The binder covers a surface formed mostly by loops and strand ends of the target, a DUF4410 domain-containing protein from an unclassified Hydrogenophaga. This surface offers aromatic rings, smaller hydrophobic side chains and exposed backbone. Structures here are computed rather than measured, and each effect comes from comparing predicted interfaces.

Target sequence: MAVATLLLAAGCATETAPASMPAPKSGAISDITVRVEPTRLAPQAQGLPRVAKVEVSDIRQRVHSERTTIGGVSMGRIVIEPDELEIVRALVQAKADAALARLRPRSVPTIYVGVREFGVLTPATVLYWDVTAKVDLVLRVGGQDRVAAGAKTERTYWWPSEELVQGVTDEALRQVAAQAEKALAELLSGG

Starting binder, a 64-residue minibinder: MKISKEEKKLMIMNLKQKKDFGFLSEENFEEAKELVLEIDDEKELVKKVEKKLKKVIKWLKKNQ

Backbone model:
């Protein structure tokens, strides 16, 4: 006696659950800005002559930062100011000038910087956000390479705020600055 | 990894914020909240909530 009569077809809208699904509030989506002061990352270079030769190449696979929510839906861009490549150039310039002032090598080699990653994302799980900044640089002098990388992840149960995004970015850059200082001391002492 | 009572409150607040932003229906929120209250292991909880919301997640990805 299998009566699959289920008269549910009458007046049945086709999978109307999506029609009752929420849509993002239009006023809640906005860009935020992260501001970086490279001089704060290299205070020891203040007052030193600019003698280092720094050339920056953008080899990133990802070129923008954004806040996202469940399903990878974008909630706006994260605008980094000044431009990420200018931040890298200024930071490496300052760290290199400080290293050259201390090490005084016989010649001043060109420092090549490959930017492999520089960005902030806010991947959301179903129960929280992981706000993540990553910066990854390859520094080359002569035939030798060194990596300077930084990353910070902060879990939040609230919509990722500008302050939180700023904070993880600042920490990732602080780590890069420290590693760049160490890398440049090693790379420039051979020379 | 045993979820504390305080962390459960935070997870429920997260779910509510996603509902308020329009990413979860009231029904989705209530179903996920029930799981948060019932399950103490974080990995198990996340997995089960993701399973419960699988259609919503697929729908959101499809309609972006």
């Amino acid at each position: 006696m299998a009566v699959a009569t289920l008269l549910l077809a009458a007046g049945c809208a086709t999978e109307t659950a999506p029609a009752s699904m929420p849509a993002p509030k239009s006023g809640a989506i906005s860009d935020i800005t992260v501001r970086v002061e490279p001089t704060r990352l290299a205070p020891q270079a203040q007052g030193l002559p600019r003698v280092a030769k720094v050339e920056v190449s953008d080899i990133r696979q990802r070129v923008h930062s954004e806040r996202t929510t469940i399903g990878g839906v974008s909630m706006g861009r994260i605008v980094i100011e000044p431009d990420e490549l200018e931040i890298v150039r200024a930071l490496v310039q300052a760290k290199a000038d400080a290293a050259l002032a201390r090490l005084r090598p016989r010649s001043v080699p060109t420092i090549y910087v490959g930017v492999r990653e520089f960005g902030v994302l806010t991947p959301a799980t179903v129960l929280y956000w992981d706000v993540t900044a990553k910066v990854d640089l390859v520094l080359r002098v002569g035939g030798q390479d060194r990596v300077a990388a930084g990353a910070k992840t902060e879990r939040t149960y609230w919509w990722p705020s500008e302050e939180l995004v700023q904070g993880v970015t600042d920490e990732a850059l602080r780590q890069v600055a420290a590693q760049a200082e160490k890398a440049l001391a090693e790379l420039l002492s051979g020379g | 990894m045993k979820i504390s009572k305080e962390e459960k409150k935070l997870m429920i607040m997260n779910l509510k914020q996603k509902k308020d932003f329009g990413f979860l229906s009231e029904e989705n929120f209530e179903e996920a909240k029930e799981l948060v209250l019932e399950i103490d292991d974080e990995k198990e909880l996340v997995k089960k909530v993701e399973k419960k919301l699988k259609k919503v997640i697929k729908w959101l990805k499809k309609n972006q």

The binder's first helix lies along target residues T125 to W129 and Y157 to W159. The loop after it reaches target P24, T69 and M75, while the third helix runs past target V126 toward I70. Each candidate makes changes to the parent, the best binder so far.

Does the K18M+E50I candidate hold on to the target more tightly?

Prediction: Seemingly not; its grip loosens greatly. In the first helix, binder K18 hydrogen-bonds to the backbone of target T125 and V126. Methionine rests against target I70 and W129 but cannot supply those bonds. In the third helix, I50 loses the contact that E50 makes with target V126, and the binder shifts. The lost hydrogen bonds are a plausible cause, though either change could contribute.

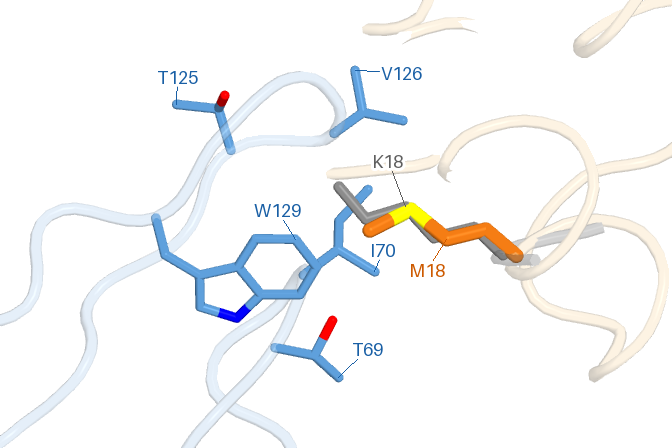
K18M near target I70, T125, V126 and W129, with the old binder laid onto the new pose, the old side chain gray, the new one orange and target residues blue. Here and below, any dashes link polar atoms that lie close in one sampled model; the description keeps to bonds found in a majority of the models.

Pick the right word for the binding of I3V+V49A: stronger or weaker?

Prediction: Stronger. Binder position 3 has no lasting target contact before or after. In the third helix, V49 sits against target V126, whereas alanine only grazes V126 and L127. Binder N14 gains hydrogen bonds to the backbone of both, so the smaller side chain may let that loop settle closer. Neither change is tested alone, and both pass into the new parent.

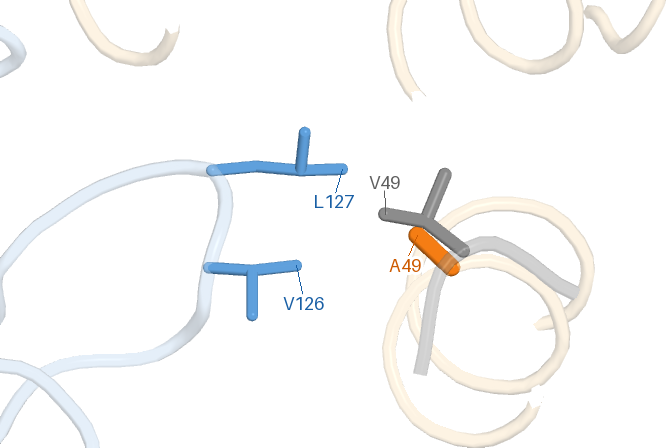
V49A beside target V126 and L127.

Does E7D+F23Y affect how the binder binds the target?

Prediction: It seems to; binding weakens. Binder E7, in the first helix, forms a salt bridge with target R155 and a hydrogen bond to Y157. Aspartate keeps the charge but makes neither, probably because it is one carbon shorter. In the binder's loop, F23 touches target P24, T69, I70 and W159. Tyrosine retains only T69 and W159, perhaps because its hydroxyl suits this largely hydrophobic spot poorly.

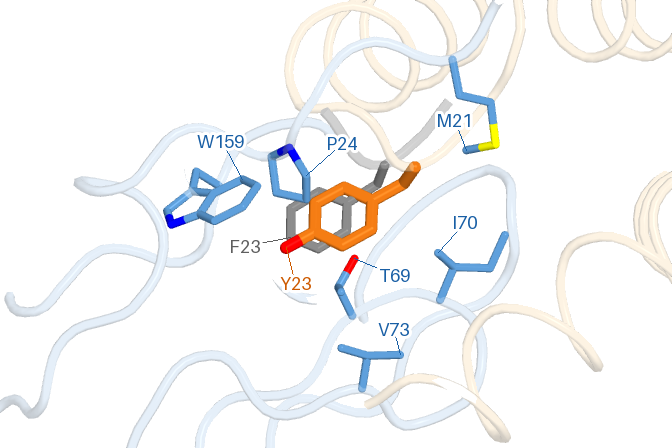
F23Y among target P24, T69, I70 and W159.

Is the effect of L10N+M13K on affinity positive, negative, or null?

Prediction: Strongly negative. These first-helix positions still touch the same target rings, Y157 for position 10 and W158 for position 13. However, polar side chains now replace hydrophobic ones, and binder E7 loses its links to target R155 and Y157. Poorer coverage of the rings may unsettle this end of the helix.

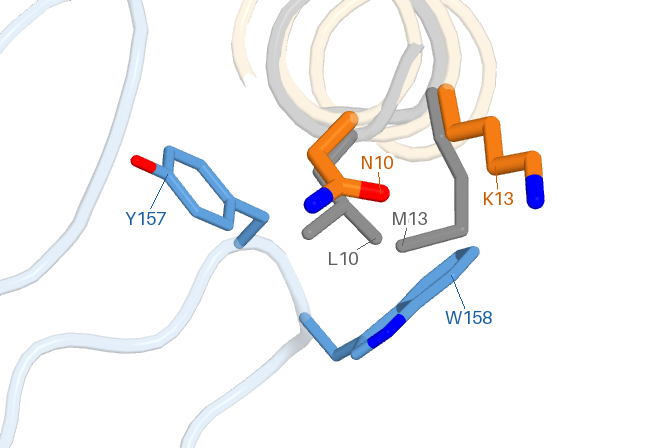
L10N and M13K next to target Y157 and W158.

Is I39T+L60F predicted to strengthen or weaken binding?

Prediction: It should weaken it. Binder position 39, in a loop, stays clear of the target. Near the end of the third helix, L60 touches target I70, and phenylalanine extends this to P22, P24 and V73, while binder F23 loses I70. The added contacts bring no net benefit. The ring may crowd its neighbors, or threonine may disturb the binder's own fold.

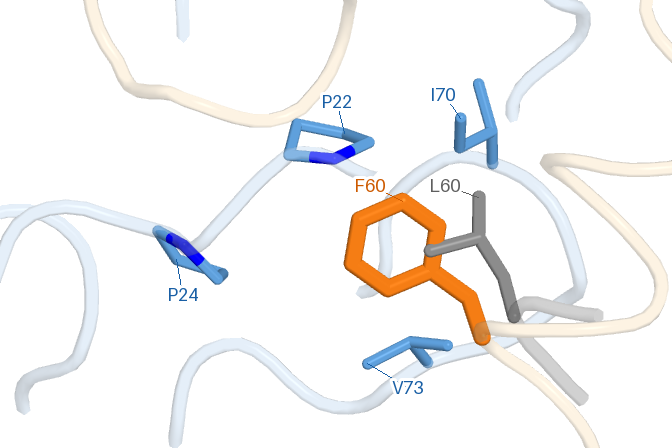
L60F with target P22, P24, I70 and V73.

Does M13F+L53V give the binder a tighter hold?

Prediction: Seemingly not; its grip stays similar, and the parent is kept. Binder F13 lies against target W158 just as methionine does. In the third helix, V53 preserves leucine's contact with target V126. Both positions appear to allow some variety of shape when the side chain remains hydrophobic.

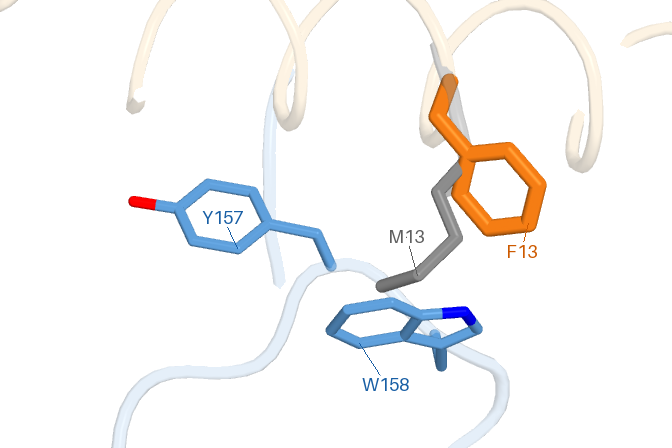
M13F beside target Y157 and W158.

Which word fits the binding of L45D+I57V, stronger or weaker?

Prediction: Much weaker. In the parent's third helix, L45 meets target L127 and I57 meets target V126. The candidate has no reliably modelled placement, so its contacts cannot be read. Putting a charge against a leucine is likely to cost more than trimming isoleucine by one carbon, but the two effects are not separated.

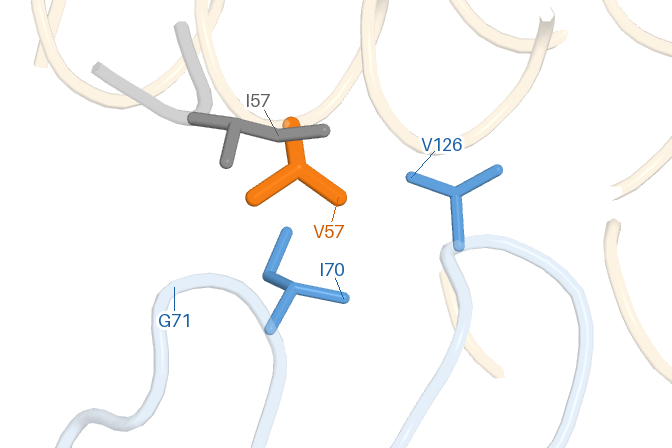
I57V laid onto the parent's pose, near target I70, G71 and V126.

Does N14V+N28A make a difference to binding?

Prediction: It seems to; binding weakens sharply. Binder N14, in the first helix, hydrogen-bonds to the backbone of target V126 and L127. Valine still touches target L127 and Y157 but has no polar group for those bonds. The binder moves, and its Q17 lets go of target W159. Position 28, in the second helix, has no persistent target contact either way, making the lost amide at 14 the likelier cause.

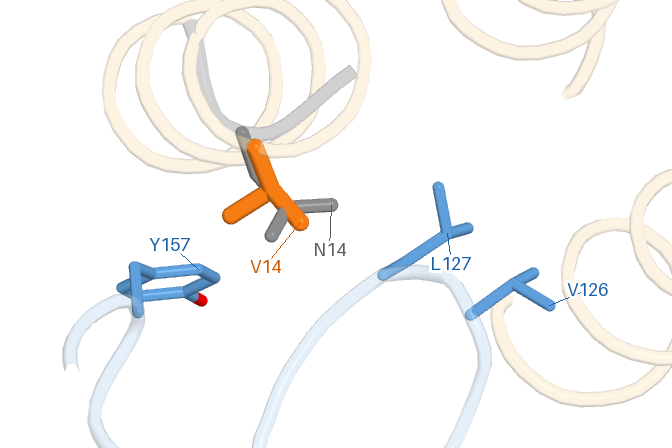
N14V near target V126, L127 and Y157, with the old binder laid onto the new pose.

Is the effect of L10I+V46A on affinity positive, negative, or null?

Prediction: Negative, by a wide margin. Binder I10 keeps target Y157 and adds W158, yet the pose changes and binder E7 again loses its salt bridge and hydrogen bond. In the third helix, V46 rests on target T125 and Y128, while alanine only brushes L127 and Y128. Both replacements tried for L10 accompany disruption at E7, suggesting that leucine's shape matters as well as its hydrophobicity.

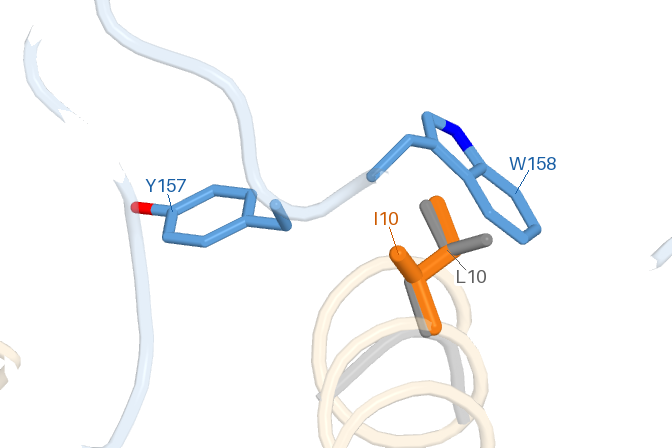
L10I beside target Y157 and W158, with the old binder laid onto the new pose.

Should Q17I+F21I strengthen or weaken binding?

Prediction: It should weaken it. Binder Q17, in the first helix, lies against target W158 and W159 and hydrogen-bonds to the W159 backbone. Isoleucine keeps only W158. One turn along, binder F21 touches target W159 and shares a backbone hydrogen bond with target K25, and I21 does neither. The binder shifts, plausibly because both positions have released W159.

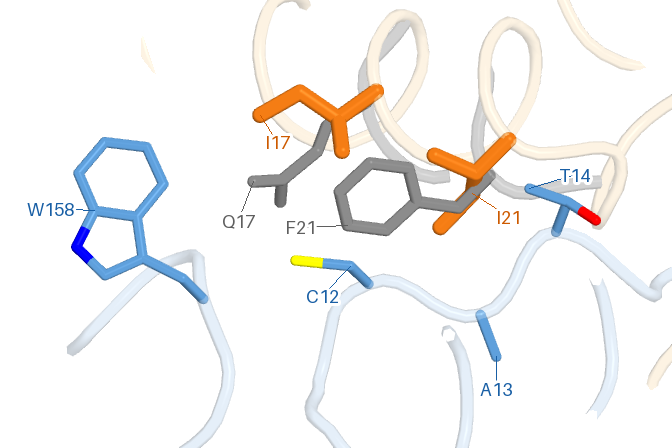
F21I and Q17I with target C12, A13, T14 and W158, the old binder laid onto the new pose.

Does the Q17I+K18L candidate grip the target more tightly?

Prediction: Seemingly not; its grip loosens. Binder I17 again touches only target W158. L18 keeps target I70 but gives up lysine's contacts with V126 and W129 and its bonds to the T125 and V126 backbone. The pose moves too. Like methionine earlier, leucine offers a hydrocarbon-rich chain without the amino group that this backbone appears to need.

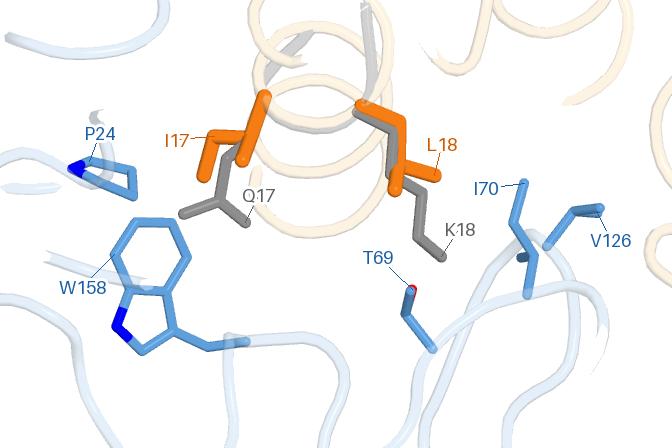
K18L and Q17I near target I70, V126 and W158, with the old binder laid onto the new pose.

Stronger or weaker: which describes binding with S25T+W59Y?

Prediction: Stronger. In the binder's loop, S25 only skims target P22, whereas threonine, with its extra methyl group, settles against target M21. In the third helix, W59 touches target M21, and tyrosine reaches both M21 and P22. Binder F23 also picks up target M75. A closer fit around this methionine- and proline-bearing loop may explain the gain. Both changes are carried forward in the new parent.

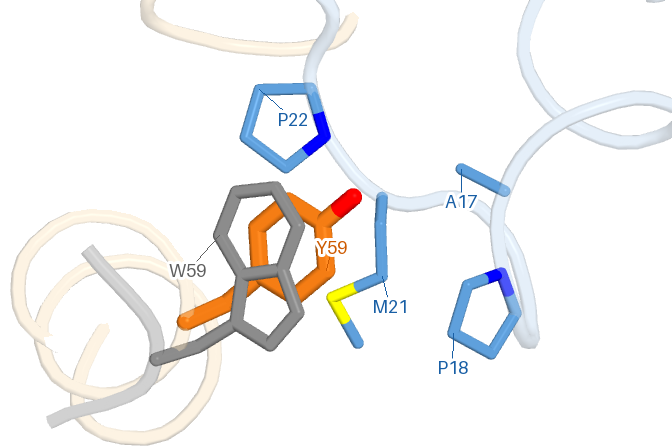
W59Y beside target M21 and P22.

Does Q17V+Y59M alter how the binder binds?

Prediction: It seems to; binding falls steeply. Like isoleucine, binder V17 retains target W158 but loses W159 and its backbone hydrogen bond. M59 fails to keep tyrosine's contacts with target M21 and P22, and binder G22 loses a backbone bond to target A23. Two separate parts of the interface suffer, and both probably contribute.

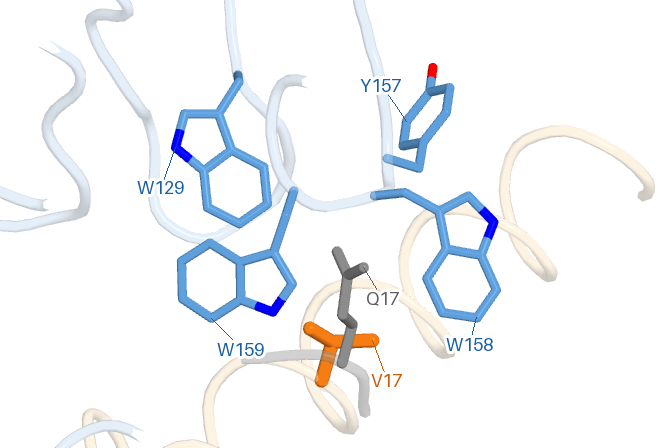
Q17V near target Y157, W158 and W159.

Is the effect of V46I+L53E on affinity positive, negative, or null?

Prediction: Negative. In the third helix, binder I46 keeps target Y128 but loses T125. E53 touches target T125 instead of V126, which both leucine and valine reach. The binder shifts and its E7 loses the salt bridge to target R155. A carboxylate is probably a poor partner for V126, though the extra bulk at 46 may also interfere.

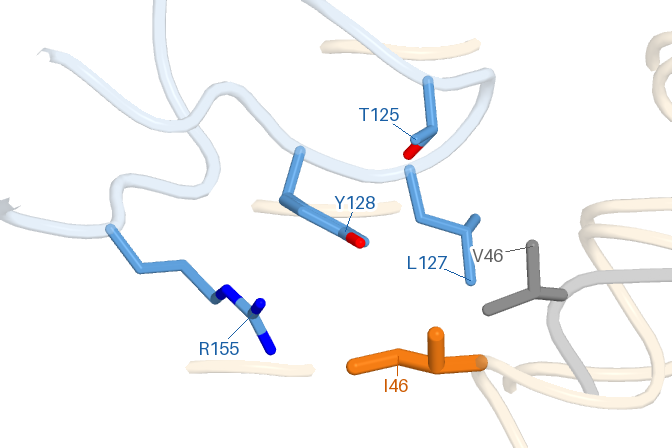
V46I among target T125, L127, Y128 and R155.

Is L24I+L60A expected to strengthen or weaken binding?

Prediction: It is expected to weaken it. Binder L24, in the loop, presses against target I70, which isoleucine scarcely reaches. In this parent, L60 touches target P22, P24, I70 and V73, and alanine loses them all. Binder N14 also drops its bonds to target V126 and L127. Since the phenylalanine candidate fares worse too, leucine may be a well-matched size at 60.

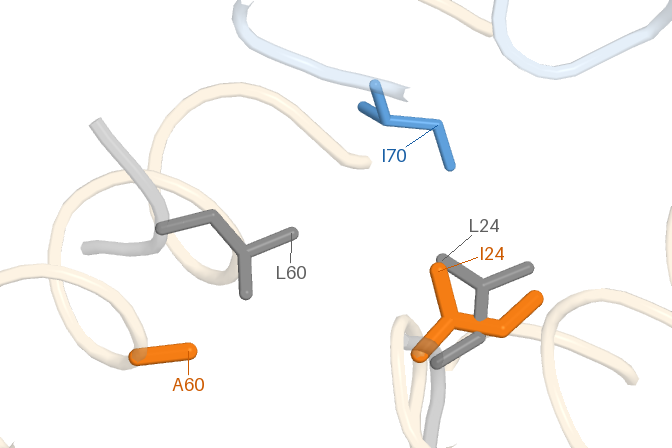
L60A and L24I near target I70, with the old binder laid onto the new pose.

Does N14S+Y59W hold the target more tightly?

Prediction: Seemingly not; its grip stays similar, so the parent stands. Binder S14 keeps a hydrogen bond to the backbone of target L127 and trades the one to V126 for one to Y157. Set beside valine, this suggests that hydrogen bonding matters more here than the amide itself. W59 covers target M21 and P22 as tyrosine does, which cautions against crediting the earlier gain to tyrosine alone.

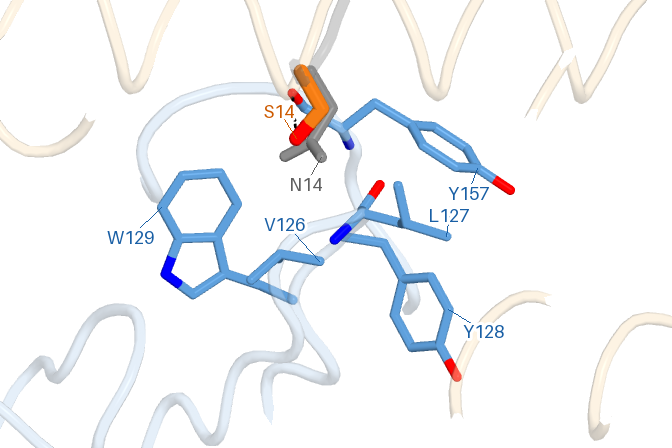
N14S near target V126, L127 and Y157.

The best design overall carries I3V+S25T+V49A+W59Y. It is predicted to bind far better than the starting binder, with a confidently modelled interface.

Final binder: MKVSKEEKKLMIMNLKQKKDFGFLTEENFEEAKELVLEIDDEKELVKKAEKKLKKVIKYLKKNQ

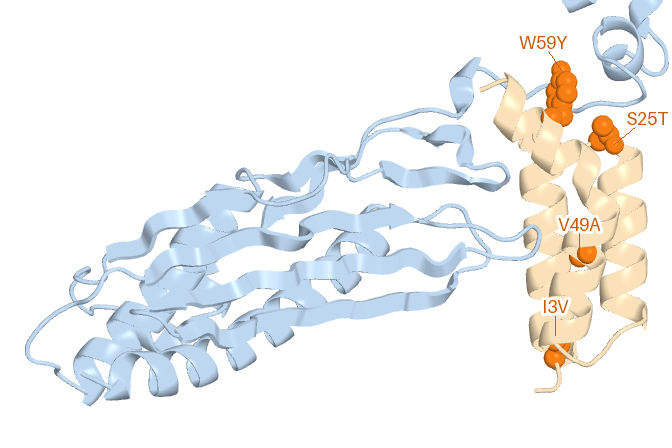
The final complex, with the target pale blue, the binder pale orange and the side chains that differ from the start as orange spheres.

For this target, the predictions favor a first helix that hydrogen-bonds to exposed loop backbone. That means asparagine or serine at binder position 14, glutamine at 17 for target W159, and lysine at 18 for target T125 and V126. They also favor glutamate at 7, long enough to reach target R155 and Y157.

Around these polar anchors, the favored binder has well-fitted hydrophobic side chains. L10 and a methionine or phenylalanine at 13 cover target Y157 and W158, while F21 and F23 meet target W159. L45, V46, a small residue at 49 and leucine or valine at 53 line the target's T125 to Y128 loop. L24 and L60 cover target I70, and T25 with an aromatic ring at 59 meets target M21 and P22.

The predictions argue against hydrophobic replacements at binder positions 14, 17 and 18, charges at 13, 45 or 53, and resizing V46 or L60. Because every candidate pairs two changes, these preferences remain inferences, best supported where different candidates agree.